Mutating a nanobody against the FKBP-type domain of trigger factor

The surface covered by this nanobody was a patch of aromatic side chains, bordered by loops and by a stretch rich in glycine and glutamate. It belonged to the FKBP-type PPIase domain of trigger factor from Mycoplasmopsis synoviae. All structures and binding effects described here were computed, and none was tested by experiment.

Target sequence: GDEVLFDFKGYIDGEAFEGGEAEDYSLVLGSAQFIAGFEEQLLGKKAGWKGEIKATFPSTYYVKNYRDKEATFEINLKEVRRVNSL

Starting nanobody sequence: QVQLQESGGGLVQAGGSLRLSCAASERTSSISIVGWFRQGPGKEREFAAAIYRYDGSTYYADSVKGRFTISRDNDKNTVYLQMNSLKPDDTAVYYCAARPSPRSGGVDDERTYSYWGQGTQVTVSS

Folding the sequences together gives this model.
Amino acid sequence: GDEVLFDFKGYIDGEAFEGGEAEDYSLVLGSAQFIAGFEEQLLGKKAGWKGEIKATFPSTYYVKNYRDKEATFEINLKEVRRVNSL
Amino acid sequence: QVQLQESGGGLVQAGGSLRLSCAASERTSSISIVGWFRQGPGKEREFAAAIYRYDGSTYYADSVKGRFTISRDNDKNTVYLQMNSLKPDDTAVYYCAARPSPRSGGVDDERTYSYWGQGTQVTVSS
């Protein structure tokens, strides 16, 4: 999957939450490293994209207060290194 | 970018105690869970303990339960690992690690941690 460098800031019920933001975060898309639905919404985006995505914390999430909560993430996609089939 | 710095390692006799500290940078809003991992001579790095900073929930590897206690001081952006009844098998480099909230996966899986300290050596002599 593509490797991306991005900023994110998450909100639950309109409020920023602890651990919900980062700058210059590097992630390989499709690696299942983030909560379900998150990585898929960055697929196909180009460097410079800014927008919002929504993802829901699983019912098994270790932070009880976040379980089953939908978070909205503001994204600043800075870099994309695509994995190309030649 | 989150930066982590471990301290408190050293040489201690078997049966003794040490307290490790992990200080985080001022950007603590990027940290949900802080964990301690350790790598002994010739061994793979392994999970020791973790704490969720928000509510203080703790998780321990079976090999350290009852001997190690993880705690937090959110005002100082610092997590502590109190290590009691130390054994020679506890000899290792101890690493502090952290991850943000949308990072998924088990707290005992080192691959789920995004930020890592440099490590601090703990040596337990007979």

Residues were numbered sequentially along each chain, not by an antibody scheme. Of the nanobody's binding loops, CDR1 lay along target Gly19 to Glu21, CDR2 met target Glu18, Tyr62 and Val63, and CDR3 reached target Phe8, Tyr25, Phe34 and Phe73. Each trial mutated the parent sequence, meaning the best binder so far, and was compared with it.

1. The mutations p.Tyr59Asp/p.Pro100Lys replaced a CDR2 tyrosine resting on target Tyr62 and a CDR3 proline lying against target Phe8 and Tyr25. Computationally, this binder bound less favorably than the parent sequence, which was kept. The variant could not be placed reliably on the target. Charged groups probably suited these aromatic neighbors poorly, although either mutation could have been responsible.

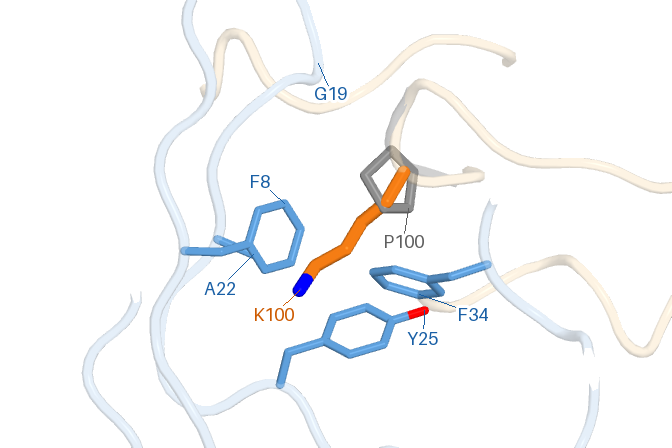
The p.Pro100Lys variant laid onto the earlier design's pose, with the old side chain gray, the new one orange, and target residues including Phe8, Tyr25 and Phe34 blue. The close-ups each come from a single predicted structure, whose polar contacts are dashed; only those that persist from model to model count as bonds in the text.

2. In p.Ser29Leu/p.Ser32Ala/p.Ser104Phe, binder Ser29 had hydrogen-bonded to target Gly19, Gly20 and Glu21, Ser32 had grazed target Glu18 and Gly19, and Ser104 had bonded to the backbone of target Gln33 and Phe34. The change decreased predicted affinity and was dropped. No dependable pose emerged, perhaps because the serine hydroxyls that bonded to the target were gone.

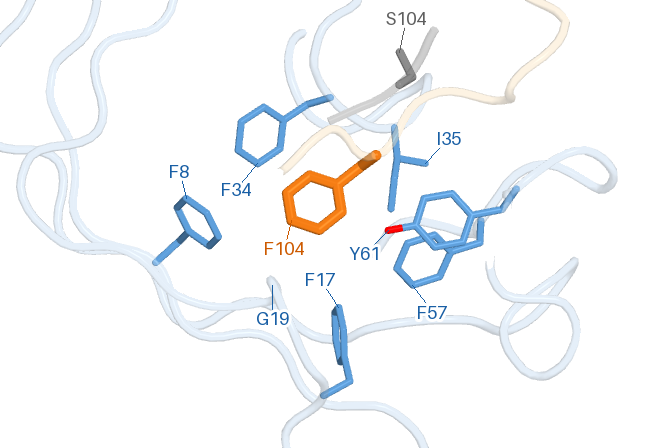
The p.Ser104Phe site with target Phe34, Ile35 and Tyr61.

3. The binder was altered by p.Ser32Asn/p.Pro100Ile, at the serine skimming target Glu18 and Gly19 and the proline against target Phe8 and Tyr25. Its modeled grip loosened, and the parent sequence stayed. The pose was too uncertain to show why, but keeping position 100 hydrophobic was not enough in this pairing.

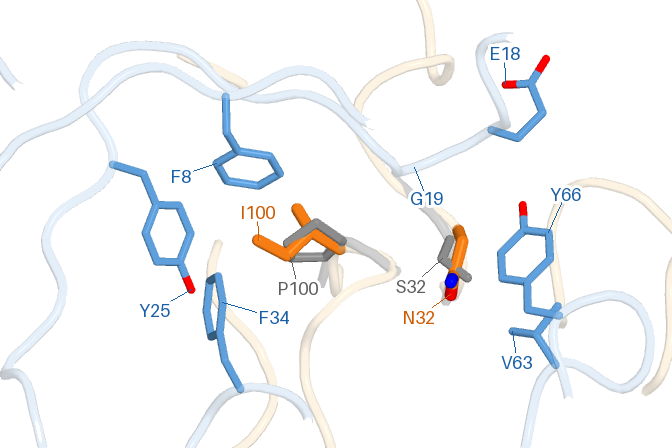
The p.Ser32Asn/p.Pro100Ile sites with target Phe8, Glu18, Gly19 and Tyr25.

4. The pair p.Tyr54Lys/p.Ser104His changed a CDR2 tyrosine in faint contact with target Glu18 and Asn65, and the serine bonded to the backbone of target Gln33 and Phe34. All told, the variant was predicted to bind more weakly and was set aside. Its placement was unresolved. Histidine may have been unable to reproduce serine's close backbone bonding, though the lysine could also have contributed.

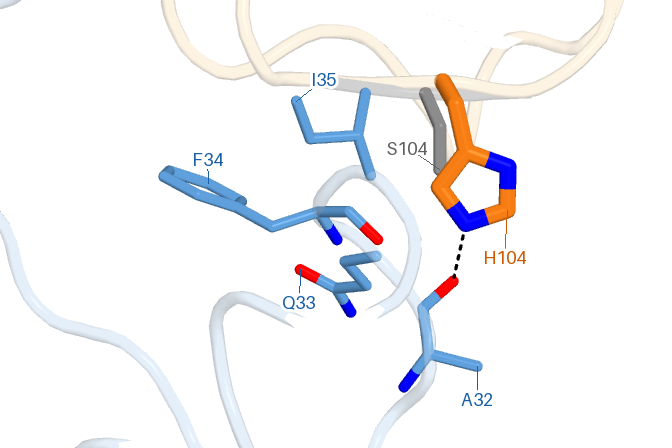
The p.Ser104His site with target Ala32, Gln33, Phe34 and Ile35.

5. The single mutation p.Tyr52Leu replaced a CDR2 ring that leaned on target Val63. Predicted affinity improved, and the variant became the parent sequence. Binder Leu52 settled against target Tyr62. Elsewhere, binder Arg27 gained a salt bridge to target Glu23, while binder Ser32 and Tyr54 gained hydrogen bonds to target Tyr62 and Asn65, respectively. The smaller hydrophobic side chain probably let the neighboring loops seat better.

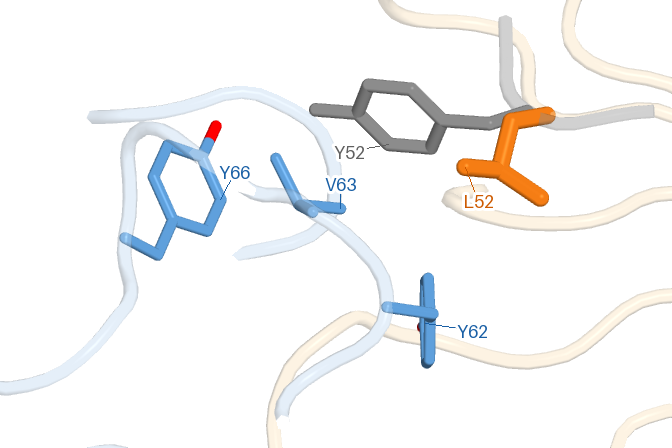
The p.Tyr52Leu site with target Tyr62, Val63 and Tyr66.

6. Both mutations in p.Ser101Leu/p.Gly106Asp lay in CDR3. Binder Ser101 had touched target Phe17 and Gly19 and hydrogen-bonded to the backbone of target Glu18, whereas Gly106 had no lasting contact. Swapping in the pair left a weaker predicted binder, which was not kept. The leucine reached target Tyr61 and Tyr66 but could not bond to Glu18, and the aspartate found no steady partner. CDR3 gained hydrogen bonds elsewhere, yet CDR1 lost polar links to target Glu21, Glu23 and Tyr62, suggesting that accommodating leucine here disturbed that loop.

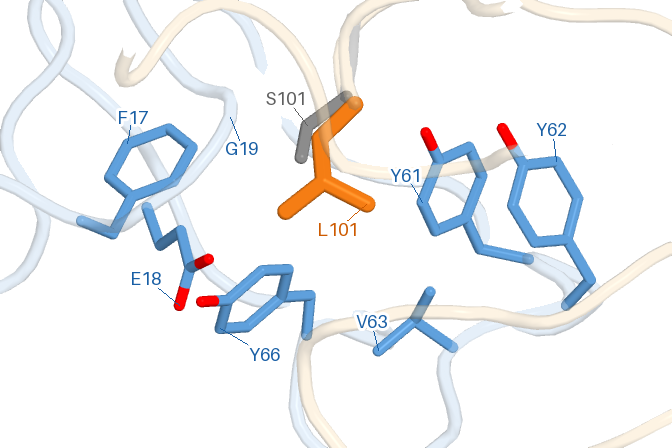
The p.Ser101Leu site with target Phe17, Gly19, Tyr61 and Tyr66.

7. Next, p.Ser101Leu alone replaced the same serine beside target Phe17, Glu18 and Gly19. In the computation it bound unfavorably compared with the parent sequence, which was retained. There was no trustworthy pose to inspect, but leucine evidently carried a cost in this sequence even without the aspartate.

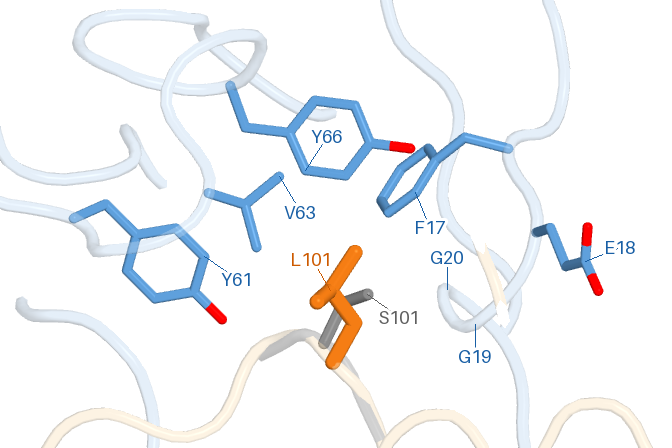
The p.Ser101Leu site with target Phe17, Glu18, Gly19 and Gly20.

8. The mutations p.Tyr54Ser/p.Pro100Thr removed a tyrosine that now touched target Val63 and bonded to Asn65, and the proline on target Phe8 and Tyr25. The change increased predicted affinity and was carried forward. The backbone of binder Ser54 bonded to target Glu18, while Thr100 stayed against target Phe8 and bonded through its backbone to target Tyr62. Binder Arg99 and Arg103 also gained bonds to target Tyr62 and Tyr61, respectively. A compact, uncharged threonine may have allowed an adjustment that lysine and isoleucine had not, but its effect was not separated from the serine's.

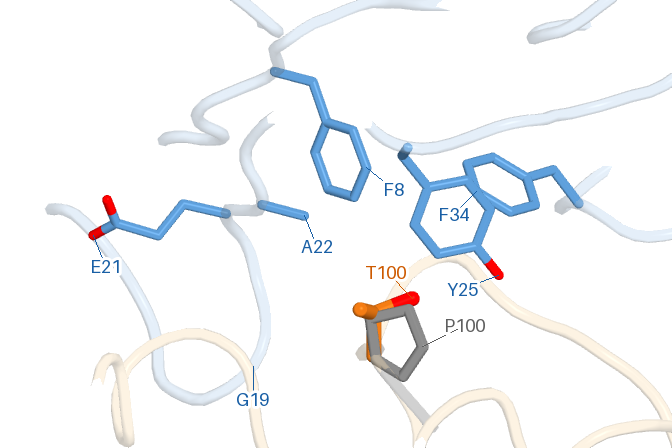
The p.Pro100Thr site with target Phe8, Tyr25 and Phe34.

9. The binder was altered by p.Ser29Arg/p.Ser101Gly/p.Gly106Asp. Its Ser29 had bonded to target Gly19 and Glu21, its Ser101 had nestled among target Phe17, Gly19 and Tyr66, and its Gly106 had no steady partner. The modeled grip tightened, giving a new parent sequence. Binder Arg29 lay along target Ala16 and Glu21, Gly101 kept only the backbone bond to target Gly19, and Asp106 remained unengaged. Binder Pro102 gained contact with target Ile35 and Phe57, although salt bridges to target Glu18 and Glu23 were lost. Closer seating of the proline may have outweighed those losses.

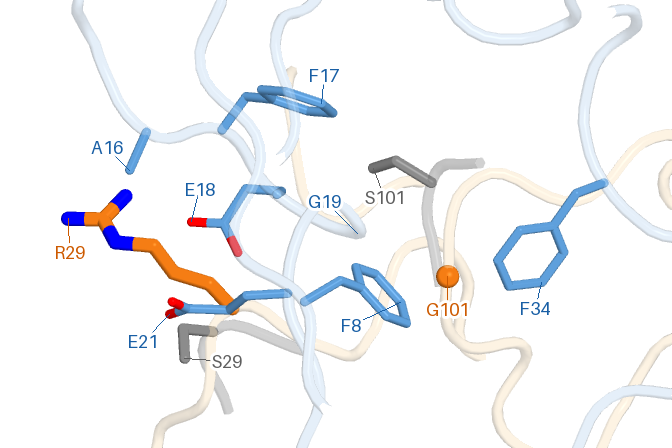
The p.Ser29Arg/p.Ser101Gly sites with target Ala16, Phe17, Gly19 and Glu21.

10. In p.Arg99Ile/p.Gly101Leu, the outgoing CDR3 arginine had rested on target Tyr62, and the glycine had bonded to target Gly19. Overall, the variant was predicted to bind more strongly and became the parent sequence. Binder Ile99 still met target Tyr62. Leu101 kept the backbone bond and filled the space among target Phe17, Gly19, Tyr61, Tyr62, Val63 and Tyr66, and binder Arg53 regained its salt bridge to target Glu18. Unlike in trials 6 and 7, leucine replaced glycine and had Ile99 and Thr100 beside it, so its value probably depended on context.

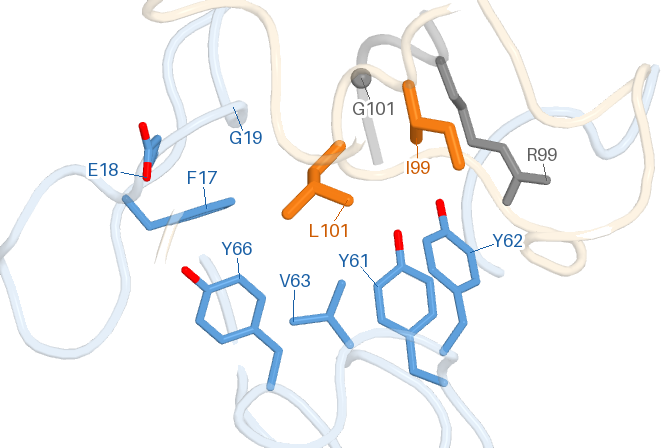
The p.Arg99Ile/p.Gly101Leu sites with target Phe17, Tyr61, Tyr62 and Tyr66.

11. The mutation p.Ser114Ala removed a CDR3 hydroxyl that hydrogen-bonded to target Tyr25. Predicted affinity was essentially unaltered, and the parent sequence stayed. Alanine only brushed the ring, suggesting that the bond had been worth little more than bonding to water.

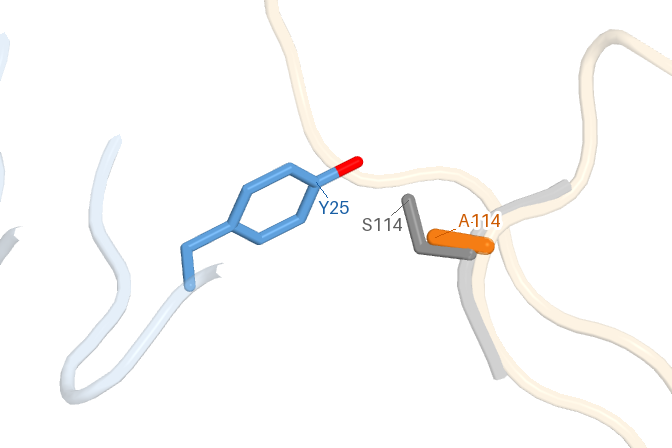
The p.Ser114Ala site with target Tyr25.

12. The mutation p.Ser57Thr changed a CDR2 serine with no persistent target contact. Swapping it in left an about equally good binder in the model, and it was not adopted. Threonine also stayed clear of the target, so its added methyl presumably had nothing to engage.

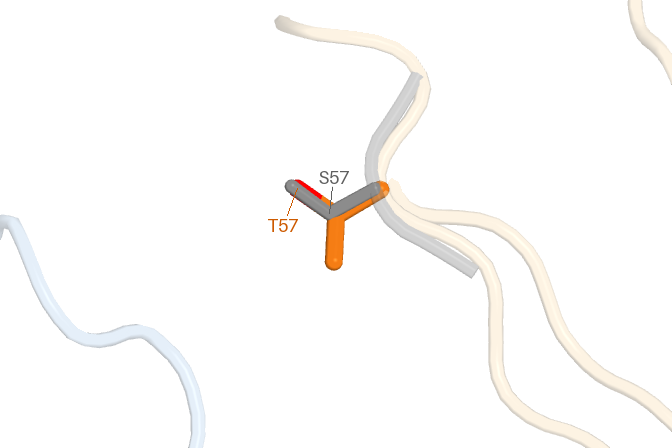
The p.Ser57Thr site, with no target residue near enough to draw.

13. With p.Ser54Arg, a long cationic side chain replaced a serine that by now only grazed target Glu18. Computationally, the variant bound comparably to the parent sequence, which was kept. Arginine made glancing contact with target Glu18, Asn65 and Tyr66 but formed no salt bridge, so merely bringing opposite charges near each other seemed insufficient.

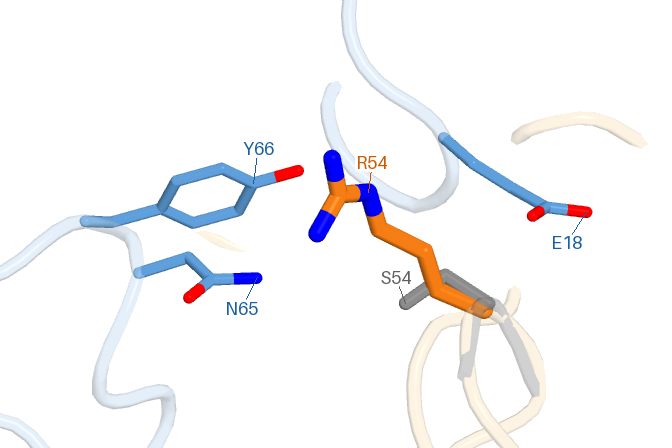
The p.Ser54Arg site with target Glu18, Asn65 and Tyr66.

14. Before p.Ser30Asp/p.Arg103Ser/p.Ser104Thr, binder Ser30 had bonded to the backbone of target Glu21, and Ser104 to that of target Ala32 and Gln33. Binder Arg103 had bonded to target Tyr25 and Gln33 while lying over Phe34. The change sharply decreased predicted affinity and was discarded. No reliable pose was found. Plausible causes included an acid placed near target Glu21, loss of the arginine's reach, and a poorer fit at binder position 104.

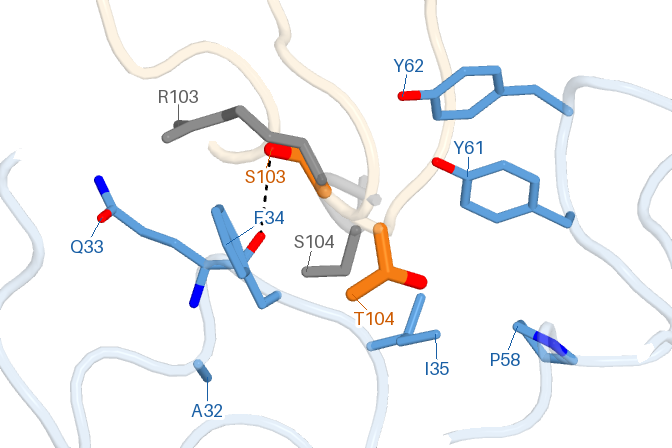
The p.Arg103Ser/p.Ser104Thr sites with target Ala32, Gln33, Phe34 and Tyr61.

15. The binder received p.Arg29Ala/p.Ser32Ala/p.Pro102Thr. Its Arg29 had formed a salt bridge with target Glu21, its Ser32 had made only light contact, and its Pro102 had sat among target Phe8, Phe34, Ile35, Phe38, Phe57 and Phe73. The modeled grip loosened greatly, and the parent sequence stood. Threonine kept the backbone bond to target Ile35 but no longer packed against Ile35, Phe38 or Phe57. Both alanines scarcely reached the target, and the salt bridges to target Glu18 and Glu21 disappeared. Poorer pocket filling and lost charge pairing probably outweighed the contacts gained elsewhere.

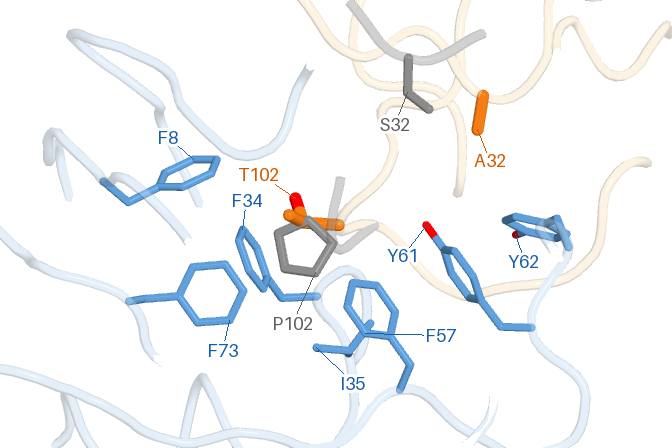
The p.Ser32Ala/p.Pro102Thr sites with target Phe8, Phe34, Ile35, Tyr62 and Phe73.

16. The pair p.Ser30Gly/p.Arg103Lys replaced the serine bonded to the backbone of target Glu21 and the arginine bonded to target Tyr25 and Gln33. On balance, the variant was predicted to bind about the same and was not carried forward. Those hydrogen bonds vanished, but lysine still lay over target Gln33 and Phe34 and kept the backbone bonds to target Tyr61 and Tyr62. A long, positively charged side chain apparently sufficed.

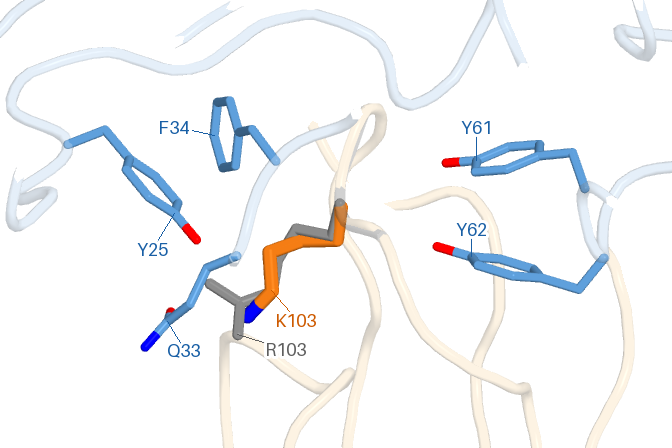
The p.Arg103Lys site with target Tyr25, Gln33 and Phe34.

17. The mutations p.Ser32Arg/p.Pro102Lys replaced the serine skimming target Glu18, Gly19 and Val63 and the proline in the target's phenylalanine pocket. Predicted affinity was severely compromised, and the parent sequence was kept. The variant had no well-defined pose. Burying lysine's charge in that pocket was a likely penalty, though crowding by the arginine could not be excluded.

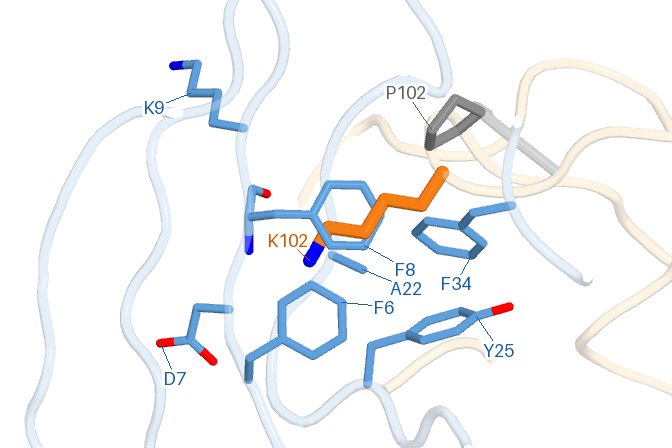
The p.Pro102Lys variant laid onto the earlier design's pose, with target Phe6, Phe8, Tyr25 and Phe34.

The best design was the one from trial 10, which was predicted to bind far better than the starting nanobody. It differed from the start by p.Ser29Arg/p.Tyr52Leu/p.Tyr54Ser/p.Arg99Ile/p.Pro100Thr/p.Ser101Leu/p.Gly106Asp.

Final sequence: QVQLQESGGGLVQAGGSLRLSCAASERTRSISIVGWFRQGPGKEREFAAAILRSDGSTYYADSVKGRFTISRDNDKNTVYLQMNSLKPDDTAVYYCAAITLPRSGDVDDERTYSYWGQGTQVTVSS

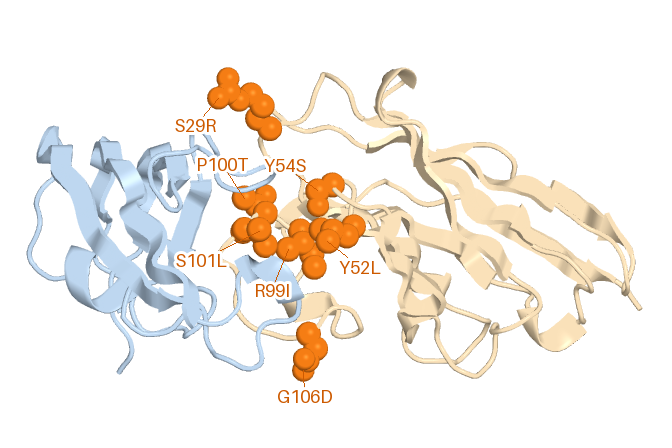
The whole final complex, with the target pale blue, the binder pale orange, and side chains that differ from the start as orange spheres.

The predictions favored an interface carried by CDR3, with binder Pro102 in the target's phenylalanine pocket and backbone bonds to target Gly19, Gln33 and Ile35. Around that proline they favored compact threonine at binder position 100, a long cationic side chain at 103 and serine at 104. Leucine at 101 was favored only in a later sequence, together with isoleucine at 99. Outside CDR3, binder Leu52 was the only gain isolated by a single mutation, while binder Arg29 and Arg53 paired with target Glu21 and Glu18.

The models were largely indifferent to the single mutations at binder positions 54, 57 and 114. They disfavored every variant that put lysine at 100, replaced Pro102, enlarged Ser104 or changed Ser32. Those mutations always came with others, so the case for avoiding each one remained an inference.